Engineer: The target is a pentapeptide repeat-containing protein from Cyanobacteriota, or one domain of it: MRANFRKAHLNQSVLRDANLTRAYLGDAHLEEADIRGATFKFAYLSQANLKGANLCGANLTDAKISEEQLAQAKTNWATILPSGKRRIW

The starting design is a 94-residue minibinder: SDADVEAYQRLSDAEVRRVGRVADRVLARVLSRNTRASDIIAALRRSAARYTGLARLAVRLMLNQVKDRAAELSGEGGDAAFRADLLERLKRSQ

Predicted structure:
Amino acid sequence: MRANFRKAHLNQSVLRDANLTRAYLGDAHLEEADIRGATFKFAYLSQANLKGANLCGANLTDAKISEEQLAQAKTNWATILPSGKRRIW
Amino acid sequence: SDADVEAYQRLSDAEVRRVGRVADRVLARVLSRNTRASDIIAALRRSAARYTGLARLAVRLMLNQVKDRAAELSGEGGDAAFRADLLERLKRSQ
Repeated sequence: MRANFRKAHLNQSVLRDANLTRAYLGDAHLEEADIRGATFKFAYLSQANLKGANLCGANLTDAKISEEQLAQAKTNWATILPSGKRRIW
Repeated sequence: SDADVEAYQRLSDAEVRRVGRVADRVLARVLSRNTRASDIIAALRRSAARYTGLARLAVRLMLNQVKDRAAELSGEGGDAAFRADLLERLKRSQ
């Protein structure tokens, strides 16, 4: 079963270490959200607004998310990219 | 190098967090003491030589990214812009 957060209003929310595996987050509003360490494995993030969101340590393996969306978010050494590879610095 | 990248990808989460913090502290120290891009890169290279094992790997990978960033920013505000960009990257982990 897939959690449905489409168009959800989550700006500035705190979702540290949340399990959002396979979640549907299309068009969600996540500006400045603290989502450190959350898992988004296989999650759908197309068109989600991640400007200023903290994804440090988050796991994005196989997530549907664009490079442009990721560039607007904060990531670090511990972030796992959609490819399954760790971010290098 | 490709070998360094592959070794890094095989590290555990705990190892990555530990050596990533070392690399970030090295960069912070270098930025506090140096303002010109050439001096920052030279100091990072010297710092990398002082480490062994996984810490050296992390510092070397960071140095390569810093050199790539210097090439990207050349002609876009000089040394001050380059230094500011690196400081911003350090803040992202906070």

Where do they meet?

Analyst: Mainly on target loops carrying W77, A78 and K85 through W89. Binder helices 1, 2, 4 and 5 surround two tryptophans there, and binder D13 forms a salt bridge with target R86. All structures and binding outcomes here are computed from models, not measured.

Engineer: What happens with V5L, G20F, A58F and M62W?

Analyst: The variant scores far below the start, with no reliable pose. Binder V5 originally touches target I88, while the other three positions border target W77. Three new aromatic rings may overcrowd that tryptophan.

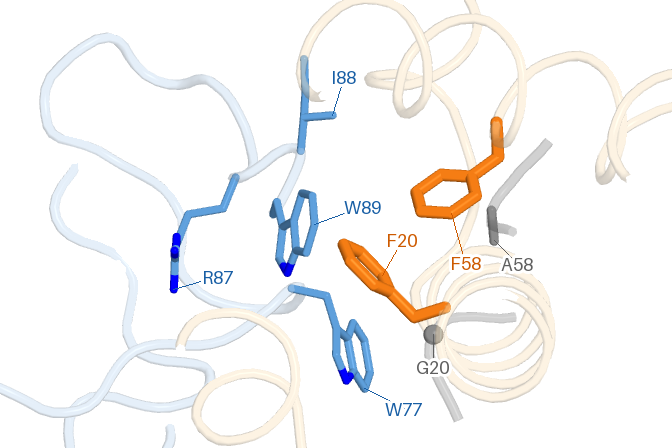
G20F and A58F near target W77, R87, I88 and W89, with old side chains gray, new ones orange and target residues blue. In every panel, a dashed line is a polar contact in that particular model; the text goes by what most predictions agree on, which may be fewer bonds.

Engineer: And A7R, Y8M, R17A and R89Y?

Analyst: This is a better predicted binder and becomes the current lead. On helix 5, tyrosine replaces an arginine uncomfortably near target R87, hydrogen-bonds to target W77 and R87, and still packs against target W89. Relieving charge repulsion plausibly helps, though no edit is isolated. Binder M8 gives up tyrosine's hydrogen bonds but holds target R86 through its backbone and still meets I88. Binder A17 only grazes the target, and R7 makes no lasting contact.

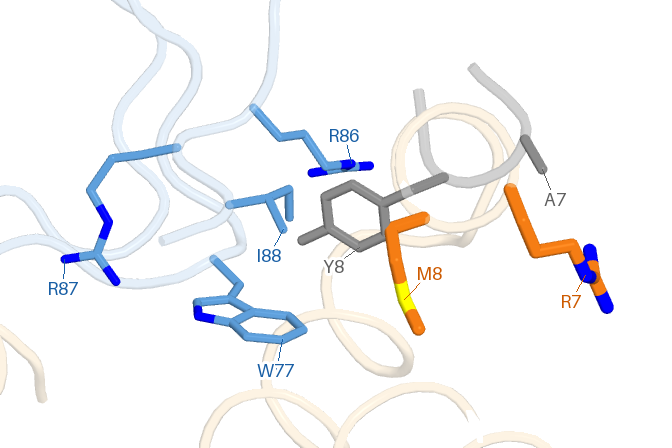
Y8M and A7R with target W77, R86, R87 and I88.

Engineer: What about L61F with R92Y?

Analyst: The predicted effect is strongly negative, and the binding mode becomes uncertain. In the current lead, binder L61 rests against target I88, while binder R92 lies on target A71 and shares a backbone hydrogen bond with T75. Either ring might fit poorly.

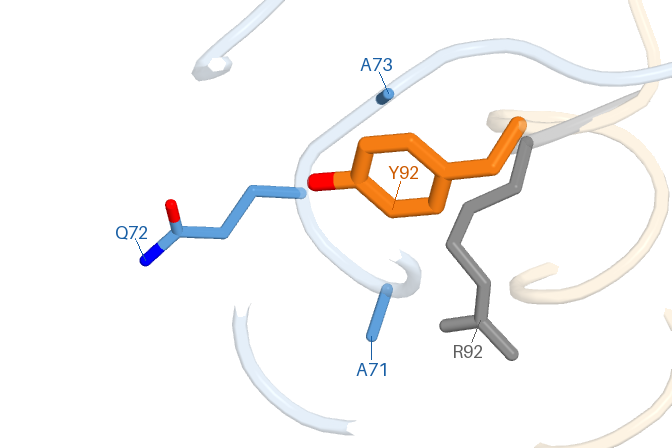
R92Y overlaid on the earlier pose, beside target A71, Q72 and A73.

Engineer: How do D13E and A58G fare?

Analyst: They give a far poorer predicted binder, without a dependable pose. Glutamate keeps the charge but could misalign the salt bridge to target R86. Glycine removes a methyl group from against target W77 and may loosen helix 4.

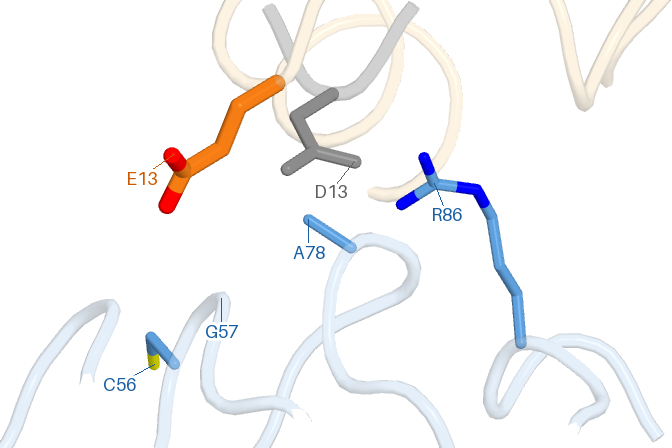
D13E with target C56, G57, A78 and R86.

Engineer: Q9R together with L86E?

Analyst: These are predicted to weaken binding greatly, leaving no trustworthy pose. Binder Q9 nestles against target K85 and R86, where arginine could be repelled. L86E puts a charge where leucine covers target W89.

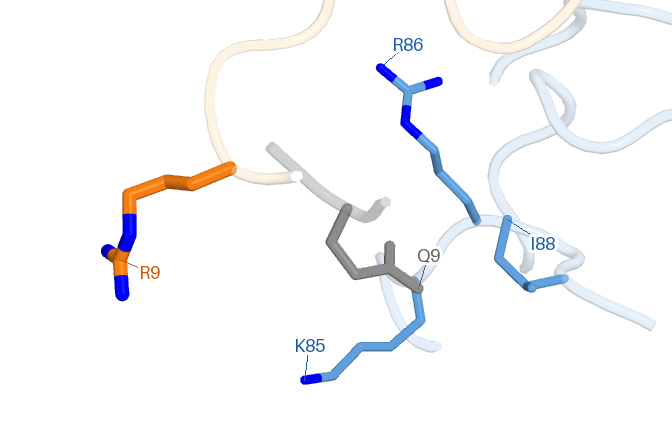
Q9R overlaid on the earlier pose, near target K85, R86 and I88.

Engineer: What comes of D13N, V16W, D24L and Y89F?

Analyst: The design scores far below the current lead and has no convincing placement. D13N removes the charge paired with target R86, and Y89F removes a hydrogen-bonding hydroxyl. V16W adds bulk against target W77, A78 and R86, while binder D24 only skims W77. The causes cannot be separated.

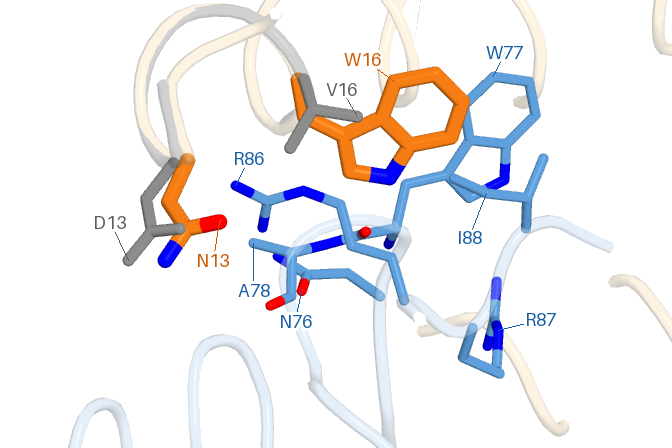
V16W and D13N overlaid on the earlier pose, with target N76, W77, A78 and R86 through I88.

Engineer: And D24N with E72A?

Analyst: This is expected to be a much stronger binder, and it becomes the current lead. The contacts don't explain why. Binder residue 24 brushes target W77 before and after, residue 72 has no persistent contact, and binder Y89 and S93 actually lose hydrogen bonds to target R87. Removing two negative charges might suit the binder's own fold.

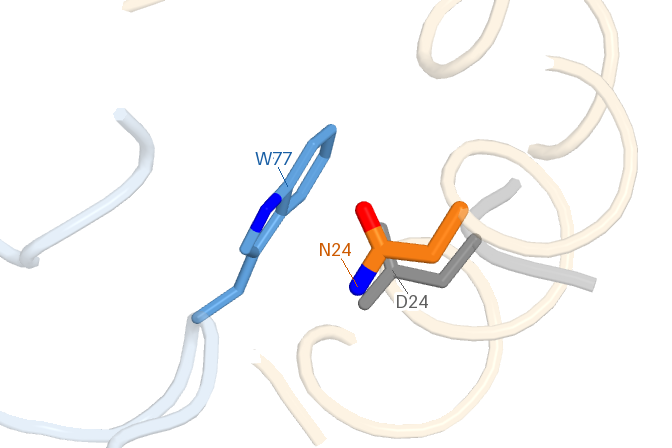
D24N beside target W77.

Engineer: What do A58G and M62I do?

Analyst: Predicted binding is essentially unchanged, so the current lead stays. Glycine largely withdraws from target W77, but isoleucine reaches both target tryptophans where methionine meets only W89. Binder V19 and L61 also close on W77, perhaps compensating.

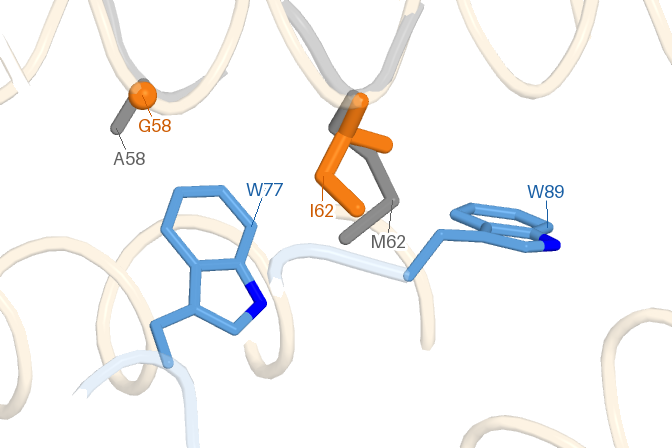
M62I and A58G with target W77 and W89.

Engineer: How about A17R, G20A, Q65Y and R92N?

Analyst: The predicted effect is heavily negative, and the pose shifts. Binder N92 meets target N54 and K74 instead of A71 and T75. Binder A20 gains packing on target W77, Y65 stays on target W89, and R17 finds no stable partner. Binder M62 and L86 both leave target W89, which may outweigh the gains.

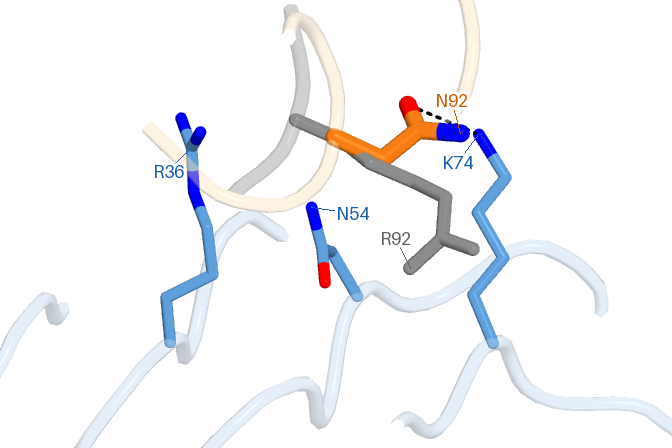
R92N near target R36, N54 and K74, with the old binder overlaid on the new pose.

Engineer: L27I plus A37R?

Analyst: That is a poorer predicted binder. Neither position consistently touches the target before or after, and binder R69 even gains contact with target W89, so the interface offers no clear explanation.

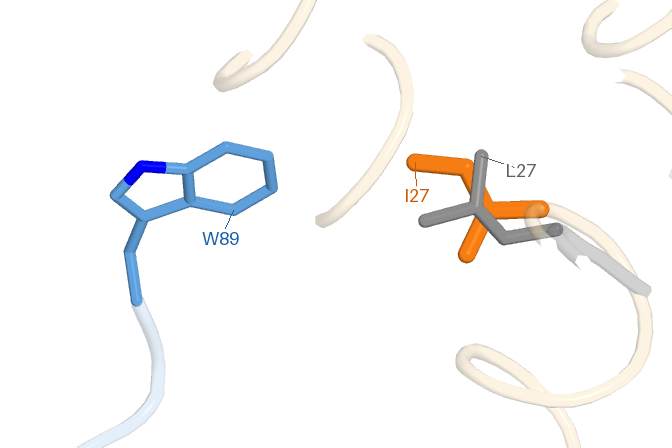
L27I with target W89.

Engineer: What of E6Q, Q9D, G20Y and Y89L?

Analyst: They are predicted to weaken binding sharply, and no reliable pose emerges. Binder E6 only grazes target K85. Aspartate complements the nearby positive charges, but may be too short to copy glutamine's hydrogen bond to the target R86 backbone. G20Y adds bulk beside target W77, and Y89L forfeits a hydrogen bond to it.

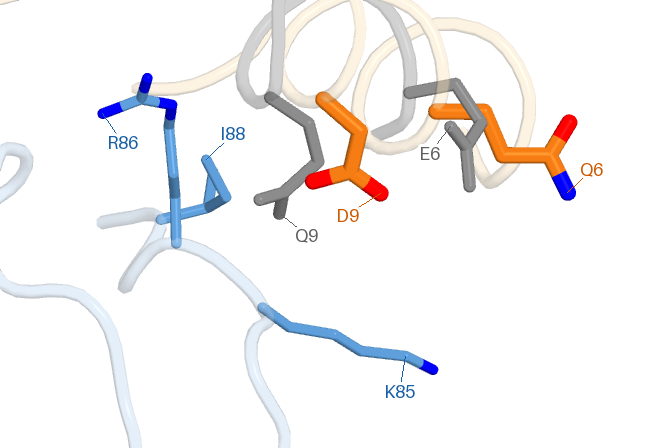
Q9D and E6Q with target K85, R86 and I88.

Engineer: And L90I with K91A?

Analyst: The pair scores below the current lead. Neither position has a regular target contact in either form. Isoleucine's branching might disturb helix 5, but that is conjecture.

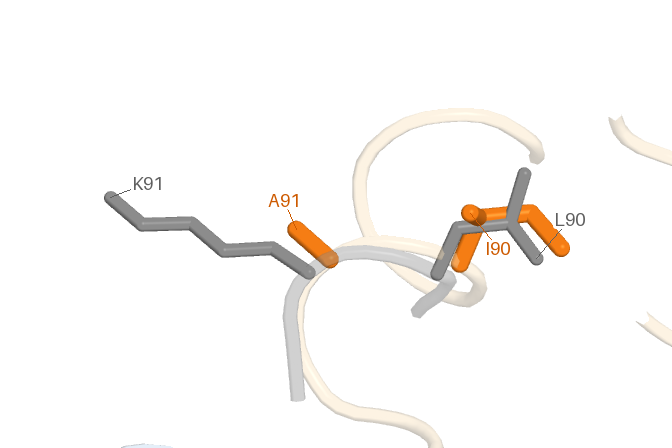
L90I and K91A, with no target residue close enough to draw.

Engineer: What about N24L, L61Q, Y89V and R92M?

Analyst: Expect a much weaker binder, with its placement unresolved. Binder N24 and L61 make only glancing contacts. Valine cannot reproduce tyrosine's hydrogen bond to target W77 or its broad face against W89, and methionine may unsettle the binder's hold on target A71 and T75.

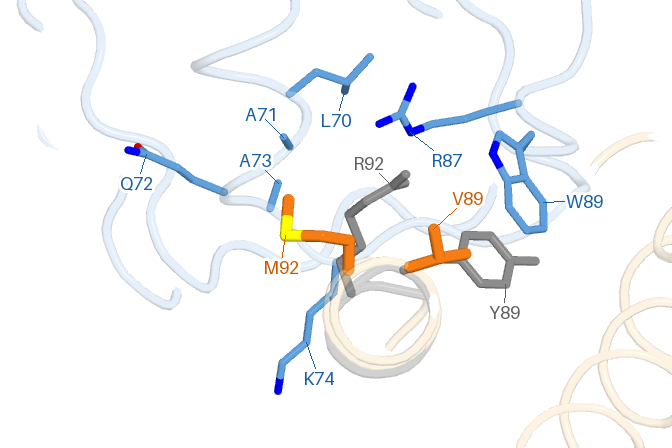
R92M and Y89V overlaid on the earlier pose, with target L70 through K74, R87 and W89.

Engineer: How do S12D and A49E compare?

Analyst: They score about level with the current lead, which is retained. Binder residue 12 merely brushes target R86 either way, forming no salt bridge, and residue 49 stays off the interface.

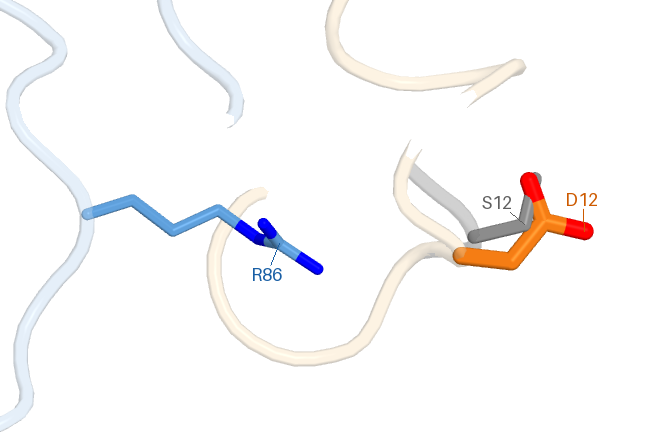
S12D beside target R86.

Engineer: Q65A with Y89R?

Analyst: The predicted effect is negative. Both positions still touch target W89, and binder L27 and L90 join them, but the hydrogen bond to target W77 disappears. Extra packing apparently fails to make up for the changes.

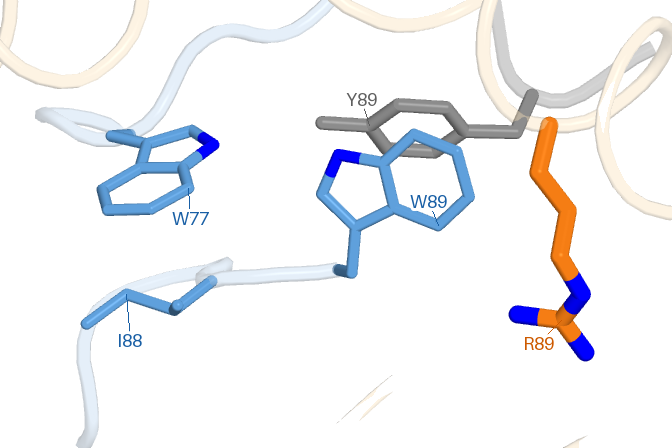
Y89R with target W77, I88 and W89.

Engineer: And A58G with Y89K?

Analyst: This is a far poorer predicted binder. Lysine keeps contact with target W89 but loses the bond to W77, from which glycine also retreats. Binder V19, L27 and L61 gain tryptophan contacts, yet binder M8 and Q9 lose hydrogen bonds to target R86. Since A58G is tolerated alongside M62I, lysine is the likelier cause, though isoleucine may have masked a cost.

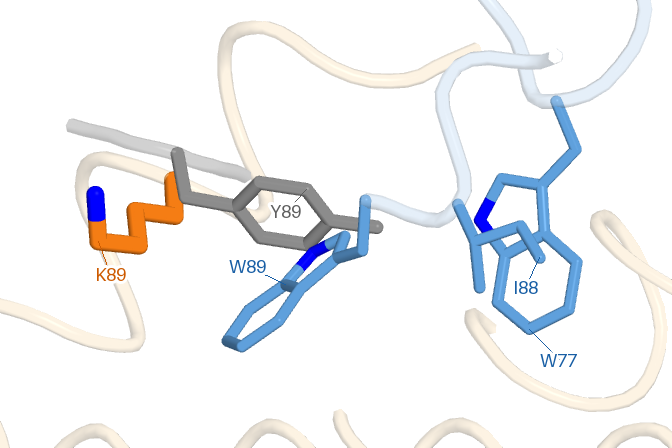
Y89K with target W77, I88 and W89.

Engineer: What happens with Q9A, A23V, R92W and Q94H?

Analyst: The variant scores far lower, with no credible pose. Alanine removes the side chain reaching the target R86 backbone, and valine may crowd target W77. The other edits alter the binder's tail, where R92 and Q94 both form backbone hydrogen bonds with target T75.

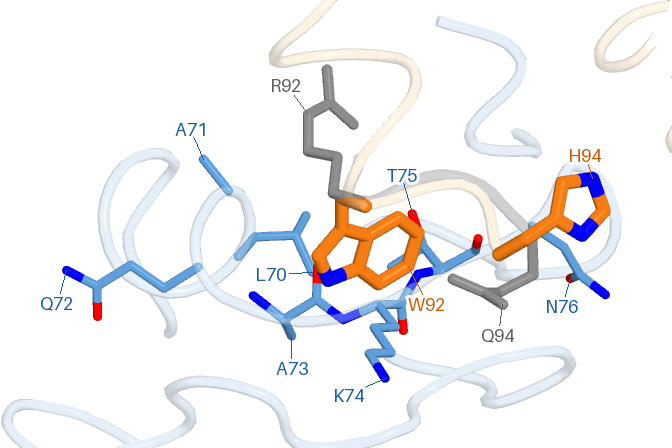
R92W and Q94H overlaid on the earlier pose, with target L70 through N76.

Engineer: Which design is best overall?

Analyst: The one carrying A7R, Y8M, R17A, D24N, E72A and R89Y. It is expected to bind far more strongly than the start, and its modelled interface is confident: SDADVERMQRLSDAEVARVGRVANRVLARVLSRNTRASDIIAALRRSAARYTGLARLAVRLMLNQVKDRAAALSGEGGDAAFRADLLEYLKRSQ

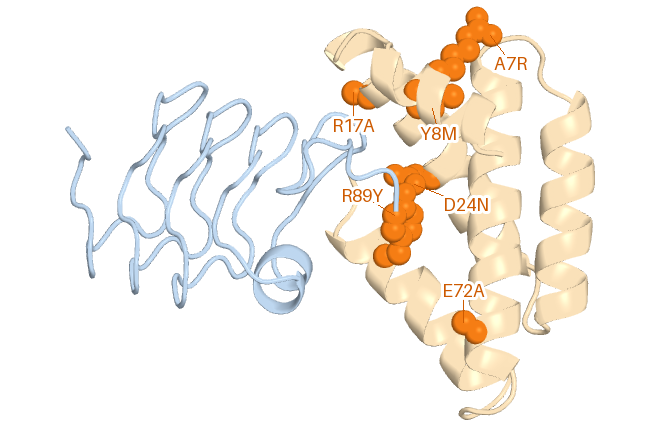
The final complex, with the target pale blue, the binder pale orange and side chains differing from the start as orange spheres.

Engineer: What does this target want from a binder?

Analyst: The predictions favor a close fit around its two tryptophans. Target W77 takes compact nonpolar side chains at binder positions 16, 23 and 58. Target W89 takes mostly hydrophobic cover from binder M62, Q65, V66 and L86. Tyrosine at binder position 89 serves both, supplying a ring and a hydrogen bond.

Target R86 is met by binder D13's negative charge, Q9's amide and the backbone of M8, Q9 and L11. Binder R92 and Q94 hold target T75 through their backbones. Away from the main contacts, the predictions favor neutral N24 and A72 as a pair.

They disfavor large rings at binder positions crowding target W77, positive charge at binder position 89, and replacing binder Q9, D13 or R92. Every trial combines edits, so these preferences for individual positions remain inferences.